A helical surface that mixes small hydrophobic patches with charged side chains poses an awkward problem: a binder has to cover the nonpolar parts without leaving the nearby charges stripped of water and unpaired. The surface here belonged to a bacterial DUF86 domain-containing protein, and its partner was a 68-residue helical minibinder. All the structures and outcomes described are model predictions, and none was measured in an experiment.

Target sequence: MVISSLNIKRIVDLIGFIEECLNELKIFQSISEEEFLSDKRNPAYVESYLRRTLEAMFDISRHILAKTYGYKELEYKKIAKELGNKGVVNQELSEKLFLMAGYRNRMVHFYREITPSELFNIVRNNLTDVEEFIRQIKHFIESYSKEIKL

Starting binder: METPEEFLELAYLRTDQSEESIREAVREWRRYAEENGVPAEEEIRRILRGVNRIMRRLFSRVLEKEAQ

Predicted complex (target, then binder):
């Protein structure tokens, strides 16, 4: 693995952005699905923050693949696969990121709506996968910093 | 070699964002600054003006408590 030219500030800034988005999304973990669905602004709010979270995660991932392995312009599903193939994240997280790429693709295609109940389910059950992504990226960067100090 | 900004960003990434871990990152920064001839207090304040809000808030809180 050749680790050079990683923009650490950009990665830290994107992680901070993801953490802010997670804080907004976690508000909905303490309410029932009935309460969530009672206000049509809730699904819109969650979709907006979830989309931004996923885009930031894939921006970090694309940056790492480009700078450490020379990849160019990969679509999100391929990014998820290659992160696992290169050991940036473990295989379990790679598979979860592949599913997340599918959700993000649906969010940007106006004819492939994600239902309010799906959004609630993601917020209730899948935010830990975002936290795990952050943890594994921090671990990867820690290895990077040890190599660069040489 | 790391720039001062990169050093602080990397030290921050190693924290769990607890107050104690941020204090340890500040101690690491001060050792780095001394070893590299960097004006520790002046430069950390400069760097923090350009970082994300979470990092700025956590470090500023620790630095403010030390000044009291």
């Amino acid at each position: 693995m050749v680790i050079s030219s990683l923009n650490i500030k950009r990665i830290v800034d994107l992680i901070g952005f993801i953490e802010e988005c997670l804080n907004e999304l976690k508000i909905f973990q303490s309410i029932s699905e009935e309460e969530f669905l009672s206000d049509k602004r809730n699904p819109a709010y969650v979709e907006s923050y979830l989309r931004r979270t996923l885009e930031a995660m894939f921006d970090i991932s694309r940056h790492i693949l480009a700078k450490t392995y020379g990849y160019k312009e990969l679509e999100y599903k391929k990014i998820a696969k290659e992160l696992g193939n290169k050991g940036v994240v473990n295989q379990e997280l790679s598979e979860k990121l592949f599913l997340m790429a599918g959700y993000r693709n649906r969010m940007v295609h106006f004819y492939r709506e994600i239902t309010p109940s799906e959004l609630f389910n993601i917020v209730r059950n899948n935010l830990t996968d975002v936290e795990e992504f952050i943890r594994q990226i921090k671990h990867f960067i820690e290895s990077y910093s040890k190599e660069i100090k040489l | 070699m790391e720039t001062p900004e990169e050093f602080l960003e990397l030290a921050y990434l190693r924290t769990d964002q607890s107050e104690e871990s941020i204090r340890e990152a500040v101690r690491e920064w001060r050792r780095y600054a001394e070893e590299n001839g960097v004006p520790a207090e002046e430069e950390i304040r400069r760097i923090l003006r350009g970082v994300n809000r979470i990092m700025r808030r956590l470090f500023s809180r620790v630095l403010e408590k030390e000044a009291q």

In the starting model, the binder's first helix laid Glu5, Glu9, Leu10, Tyr12 and Leu13 across a patch formed by the target's Ile8, Lys9, Val12, Lys138, Ile141 and Ser145. Binder Gln17, in the following loop, reached target Glu19. A second stretch of the binder, Gly50 to Ile54, ran along the target helix from Lys9 to Glu20. This design was the first incumbent, the best so far, on which each mutant was built and against which it was judged.

With binder Asn52 changed to Glu, binding was predicted to be far poorer. From its loop, the asparagine had hydrogen-bonded to the backbone of target Val12, whereas the mutant could not be placed reliably on the target. An amide can donate a hydrogen bond to a backbone carbonyl and a carboxylate cannot, which may explain the loss, as may the arrival of a negative charge near target Asp13.

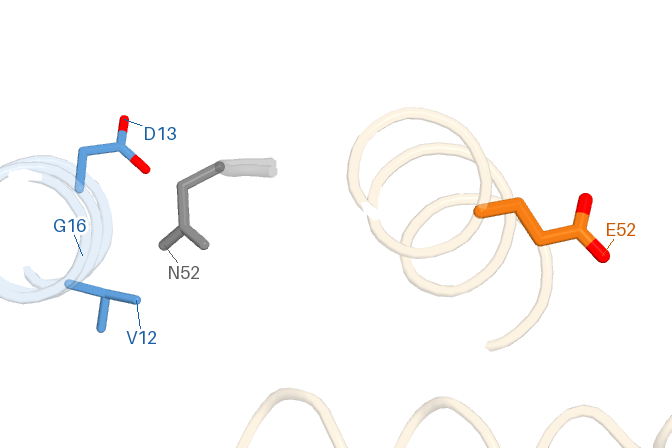
Asn52 to Glu, laid onto the incumbent's pose, with the old side chain gray, the new one orange, and target Val12, Asp13 and Gly16 blue. Only one of the repeated predictions is pictured each time, with dashes for its possible hydrogen bonds; the text counts only contacts that most of the models share.

For Arg14 to Gly, in the binder's first helix, the predicted outcome was a large loss of affinity. The arginine had no stable contact with the target, yet the mutant lacked a trustworthy binding mode, so the contacts offered no explanation. Glycine is a poor helix former, and I suspect it loosened the end of this helix.

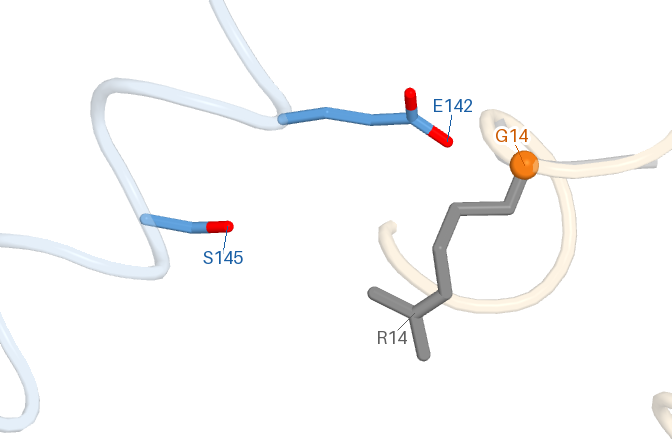
Arg14 to Gly, with target Glu142 and Ser145.

The Tyr12 to Met mutant came next, and its computed binding was much weaker than the incumbent's. The binder's tyrosine had rested against target Val12, and with methionine no dependable complex emerged. A flexible chain is probably a poor substitute for a broad, rigid ring as a cover for that valine.

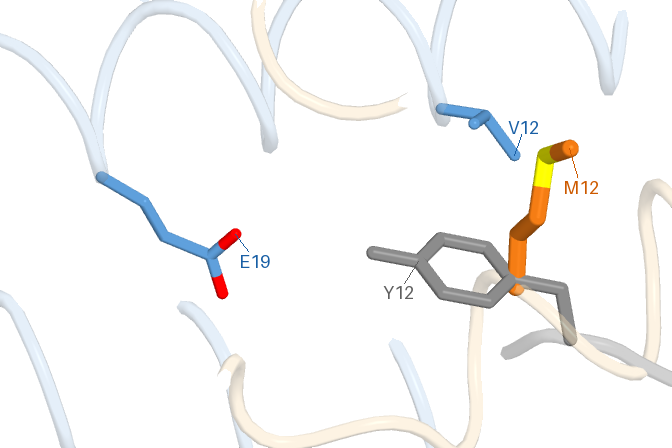
Tyr12 to Met, with target Val12 and Glu19.

When binder Glu5 went to Asp and Ile54 to Leu, the expected binding was far poorer. Glu5 had lain against target Lys9, and Ile54, in the fourth helix, against target Gly16, Glu19 and Glu20. The mutant's placement was uncertain. Aspartate has less reach, and leucine branches differently over the shallow spot that a glycine leaves on a helix, so either edit could have been responsible.

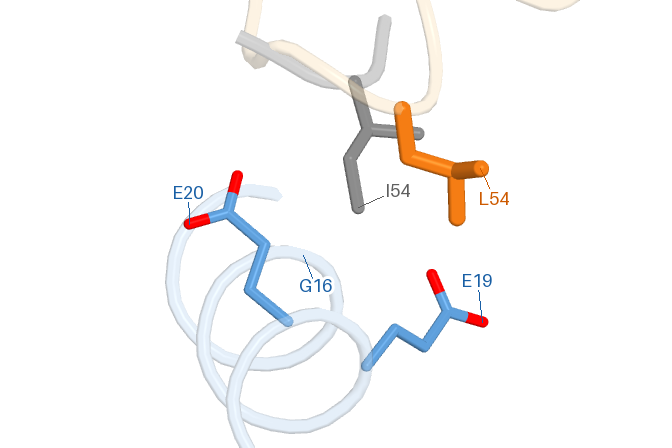
Ile54 to Leu, with target Gly16, Glu19 and Glu20.

For binder Leu10 to Val, the prediction was a loss of affinity. The leucine had extended from the first helix to target Ile8 and Ser145, and the valine version did not dock convincingly. Valine is shorter and less comfortable in a helix, which suggests that hydrophobicity alone was not enough here.

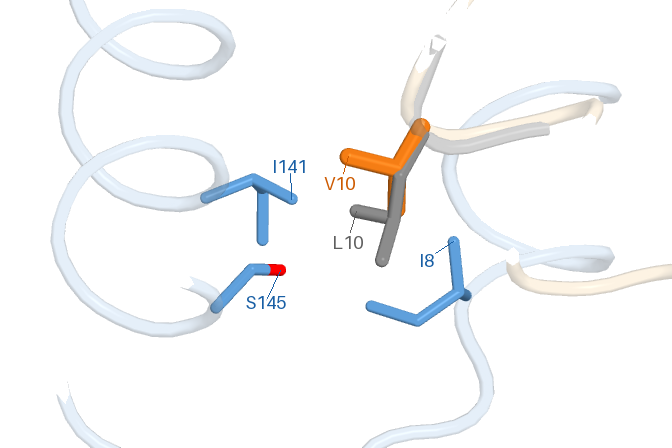
Leu10 to Val, with target Ile8, Ile141 and Ser145.

A mutant combining Thr15 to Ile with Arg53 to His was modelled as binding much more weakly than the incumbent. Binder Thr15, in a loop, had only grazed target Lys138, while Arg53, in the fourth helix, had formed a salt bridge with target Glu20. No reliable pose remained. Histidine, shorter and mostly neutral, would struggle to keep that bridge, although its effect could not be separated from that of the loop edit.

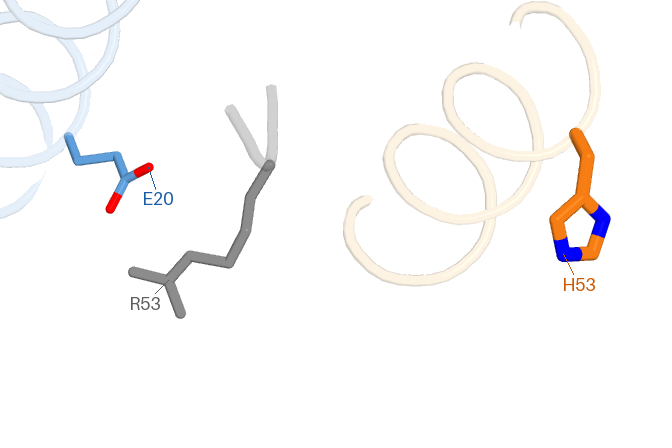
Arg53 to His, laid onto the incumbent's pose, with target Glu20.

With binder Glu5 and Glu9 both changed to Trp, binding was predicted to be far poorer. Both glutamates had leaned on target Lys9, and Glu9 also met Val12 while sitting close to the like charge of target Asp13. The mutant found no clear seat on the target. Any relief of repulsion was presumably outweighed by the bulk of the indoles or the loss of acids beside the lysine.

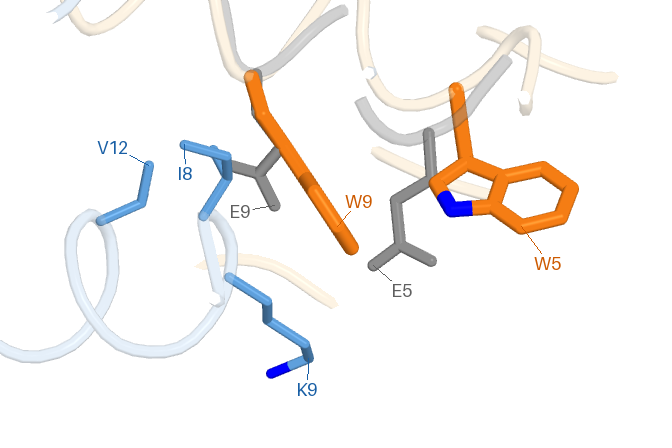
Glu9 to Trp and Glu5 to Trp, with target Ile8, Lys9 and Val12.

For binder Glu2 to Asp together with Leu13 to Asp, the computed result was a large drop in affinity. Glu2, near the chain's start, had no lasting contact, but Leu13 had nestled among target Val12, Lys138 and Ile141. The mutant could not be positioned with confidence. A carboxylate in that largely nonpolar spot is the likelier cause, though it was not tested alone.

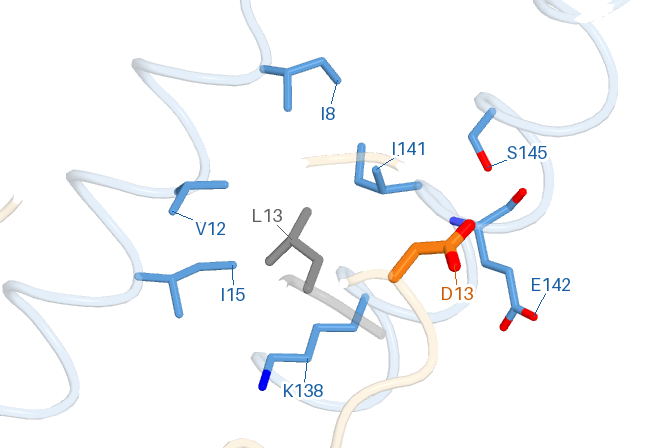
Leu13 to Asp, laid onto the incumbent's pose, with target residues including Val12, Lys138 and Ile141.

The Arg14 to Lys mutant had weaker predicted binding than the incumbent. Its pose was uncertain, and the binder's arginine had held no steady contact whose loss would explain that. Lysine cost less than glycine had, consistent with its keeping the charge and helical preference while lacking something the guanidinium group supplied.

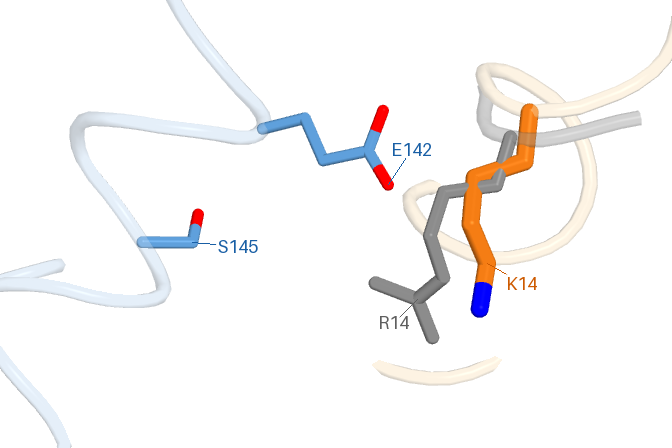
Arg14 to Lys, with target Glu142 and Ser145.

When binder Gln17 became Phe, the expected binding was far poorer. The glutamine had hydrogen-bonded to target Glu19, and the mutant gave no credible complex. A phenyl ring cannot make that bond, and it may have been too bulky and nonpolar for a loop beside charged target side chains.

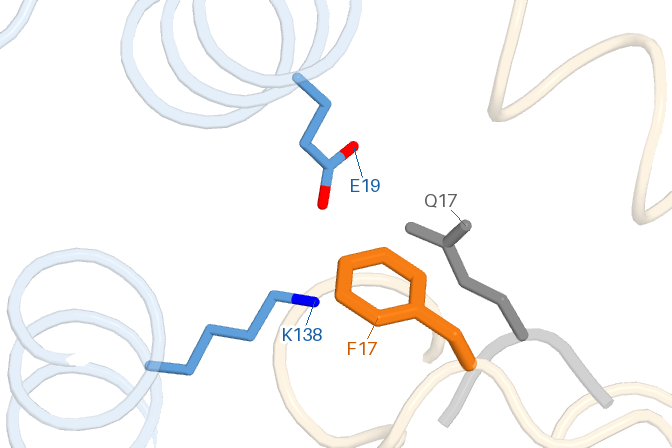
Gln17 to Phe, with target Glu19 and Lys138.

For binder Gln17 to Gly, the predicted outcome was a large gain of affinity. The hydrogen bond to target Glu19 disappeared and glycine made no steady contact of its own, but binder Thr15 gained a backbone hydrogen bond with target Lys138. Binder Glu9 also no longer sat close to target Asp13, and binder Leu10 lost touch with target Ser145. My reading is that a small, flexible residue let the loop and adjoining helix settle in a way that neither glutamine nor phenylalanine allowed. This mutant became the incumbent, and Gly17 was carried forward.

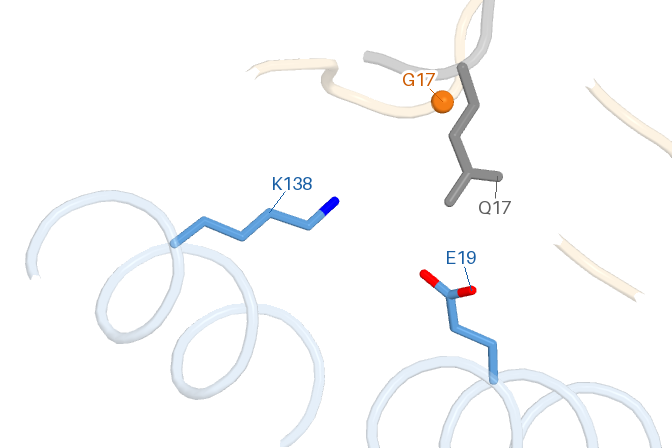
Gln17 to Gly, with target Glu19 and Lys138.

The mutant with Met1 to Gln and Glu9 to Ser was computed to bind much more weakly than the new incumbent. Binder Gln1 brushed target Leu150, where methionine had made no stable contact. Ser9 only skimmed target Ile8, Lys9 and Val12, whereas the glutamate had packed against Lys9 and Val12. Serine seemed too short for the job, though the terminal edit may have contributed.

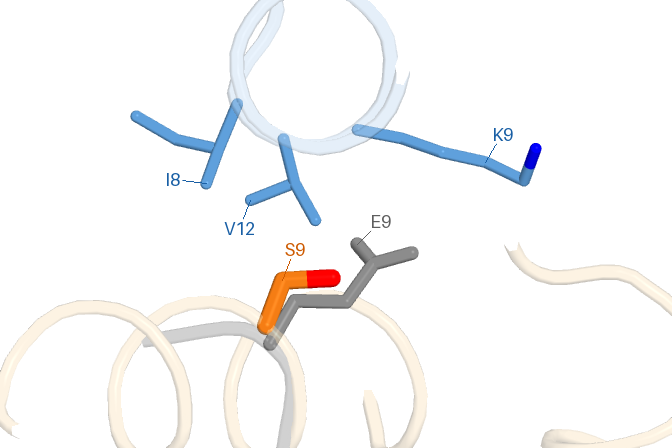
Glu9 to Ser, with target Ile8, Lys9 and Val12.

With Glu9 to Ser paired instead with Tyr32 to Trp, binding was predicted to be poorer. Position 32, in the binder's second helix, did not engage the target with either ring. Ser9 again made only glancing contact, here with target Ile8 and Val12, which added to the suspicion that the glutamate's packing mattered.

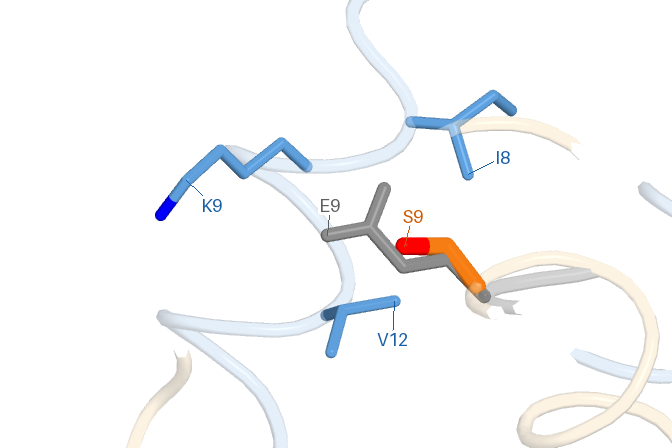
Glu9 to Ser, with target Ile8, Lys9 and Val12.

For Glu9 to Ser with Ser60 to Thr, the prediction was a loss of affinity. Position 60, in the binder's fourth helix, had no steady target contact before or after, and Ser9 scarcely reached target Ile8, Lys9 and Val12. Glutamate offers both methylene groups to lay against the valine and a charge complementary to the lysine, and serine has little of the first and none of the second.

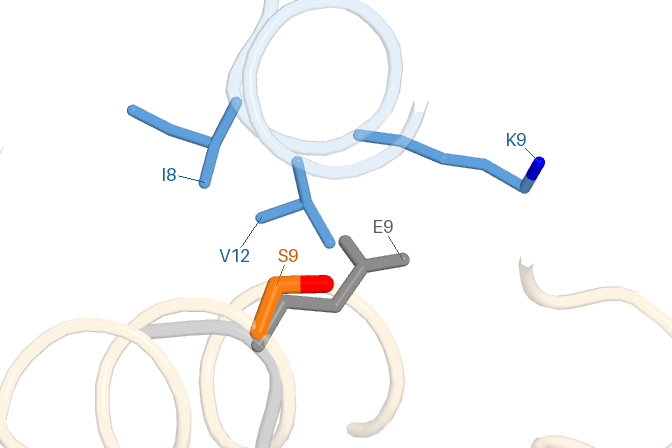
Glu9 to Ser, with target Ile8, Lys9 and Val12.

The Glu66 to Leu mutant showed far weaker modelled binding than the incumbent. This glutamate, near the end of the binder's fourth helix, had not engaged the target, yet the mutant had no well-defined pose. The contacts did not account for this, and an effect on the binder's own fold is only a guess.

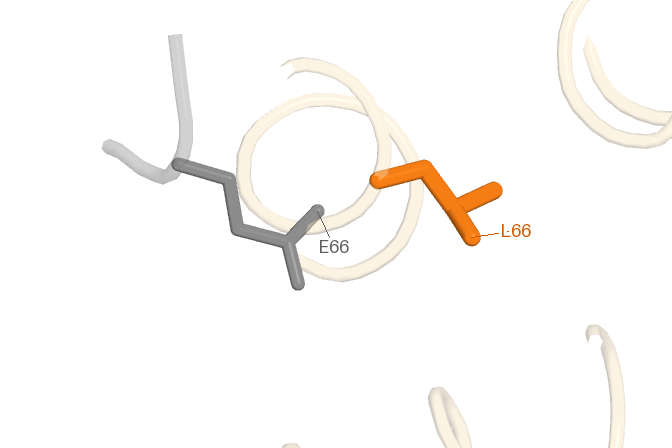
Glu66 to Leu, laid onto the incumbent's pose, with no target residue close enough to draw.

When binder Ser60 went to Thr alone, the expected binding was comparable, and the incumbent stayed. Neither side chain made a lasting contact with the target. This pointed to Glu9 to Ser as the source of the loss when the two edits had been combined.

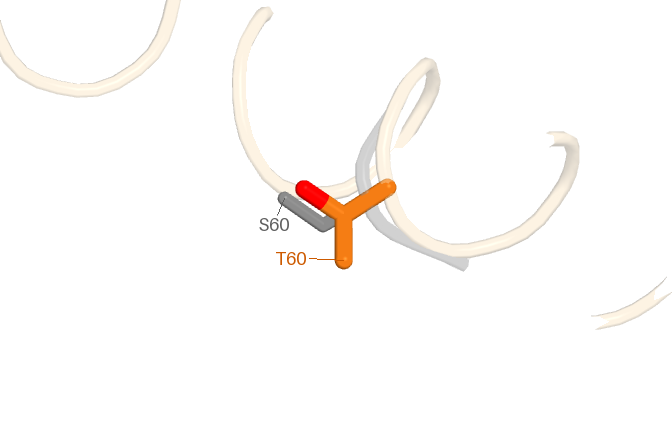
Ser60 to Thr, with no target residue close enough to draw.

For binder Met1 to Asn and Glu20 to Ala, the computed outcome was reduced affinity. Neither the binder's first residue nor its own Glu20, in the second helix, held a target contact, and nor did their replacements. The interface therefore gave no reason for the loss, and neither edit could be singled out.

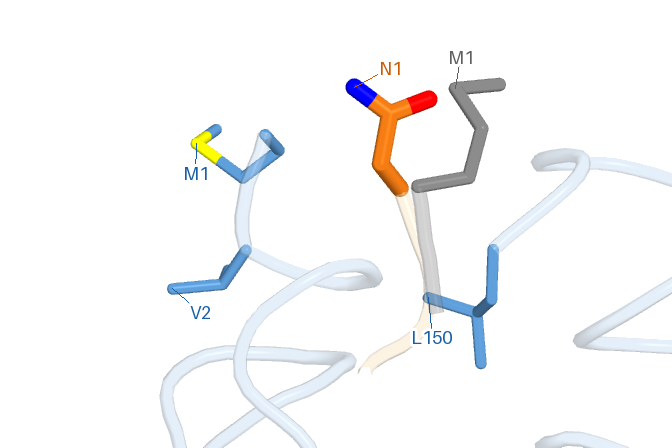
Binder Met1 to Asn, with target Met1, Val2 and Leu150.

The mutant carrying Leu13 to Trp and Asn52 to Met was predicted to bind much more weakly than the incumbent. These binder edits replaced both the leucine seated among target Val12, Lys138 and Ile141 and the amide bonded to the Val12 backbone, and no reliable complex was found. Tryptophan may have overfilled the site, and methionine cannot donate the side-chain hydrogen bond, so either could have sufficed.

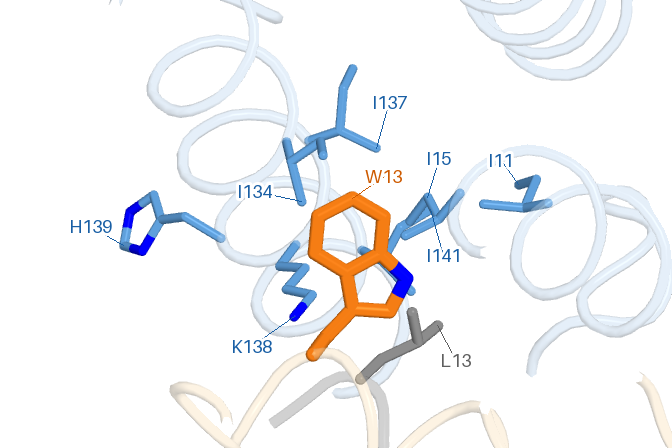
Leu13 to Trp, laid onto the incumbent's pose, with target residues including Ile15, Lys138 and Ile141.

With binder Thr3 changed to Ser and Val51 to Ala, binding was predicted to be better. Both lay in loops. Position 3 had no steady contact either way, and alanine gave up the valine's faint touch on target Lys9, but neighbouring Asn52 gained a hydrogen bond to target Asp13. A smaller residue at position 51 may have let the loop adjust, although neither edit was tried alone. Both were kept in the new incumbent.

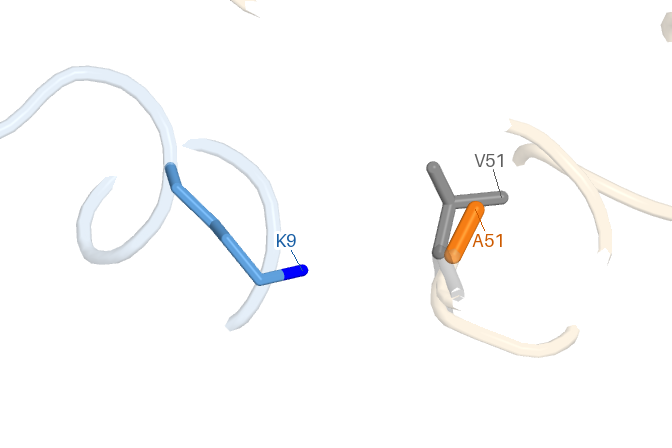
Val51 to Ala, with target Lys9.

That design was the best overall, differing from the start by Thr3 to Ser, Gln17 to Gly and Val51 to Ala. Its predicted binding was far better than the starting binder's, and its interface was modelled with confidence.

Final binder: MESPEEFLELAYLRTDGSEESIREAVREWRRYAEENGVPAEEEIRRILRGANRIMRRLFSRVLEKEAQ

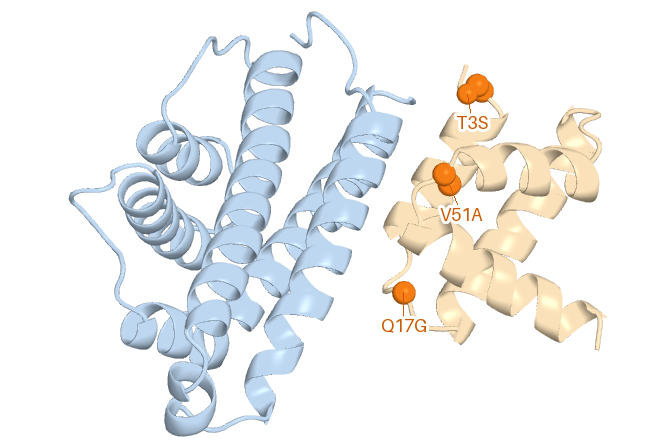
The whole final complex, with the target pale blue, the binder pale orange, and side chains that differ from the start as orange spheres.

Taken together, the predictions favored a binder that gripped this target with two segments. On the first helix, Glu6 and Leu10 covered target Ile8, Glu9 lay across target Lys9 and Val12, Tyr12 also met Val12, Leu13 sat among target Val12, Lys138 and Ile141, and Arg14 rested on target Glu142. The preferred side chains were a long acid at binder position 9, leucines at 10 and 13, an aromatic ring at 12 and arginine at 14. In the second segment, Gly50 made a backbone hydrogen bond with target Lys9, the Asn52 amide bonded to target Asp13 and the Val12 backbone, Arg53 supplied a positive charge for target Glu20, and the branched Ile54 fitted over target Gly16, Glu19 and Glu20. The preferences at binder positions 9, 13, 53 and 54 rested on paired edits and are less certain.

The predictions also favored small residues in the loops beside these contacts: glycine at 17, which came with the backbone bond between binder Thr15 and target Lys138, and possibly alanine at 51. They argued against shortening the packing side chains, placing an acid or a large ring at 13, adding bulk at 17, or giving up the amide at 52. Nor was a position safe merely because it made no target contact, as the predicted cost of leucine at binder position 66 showed.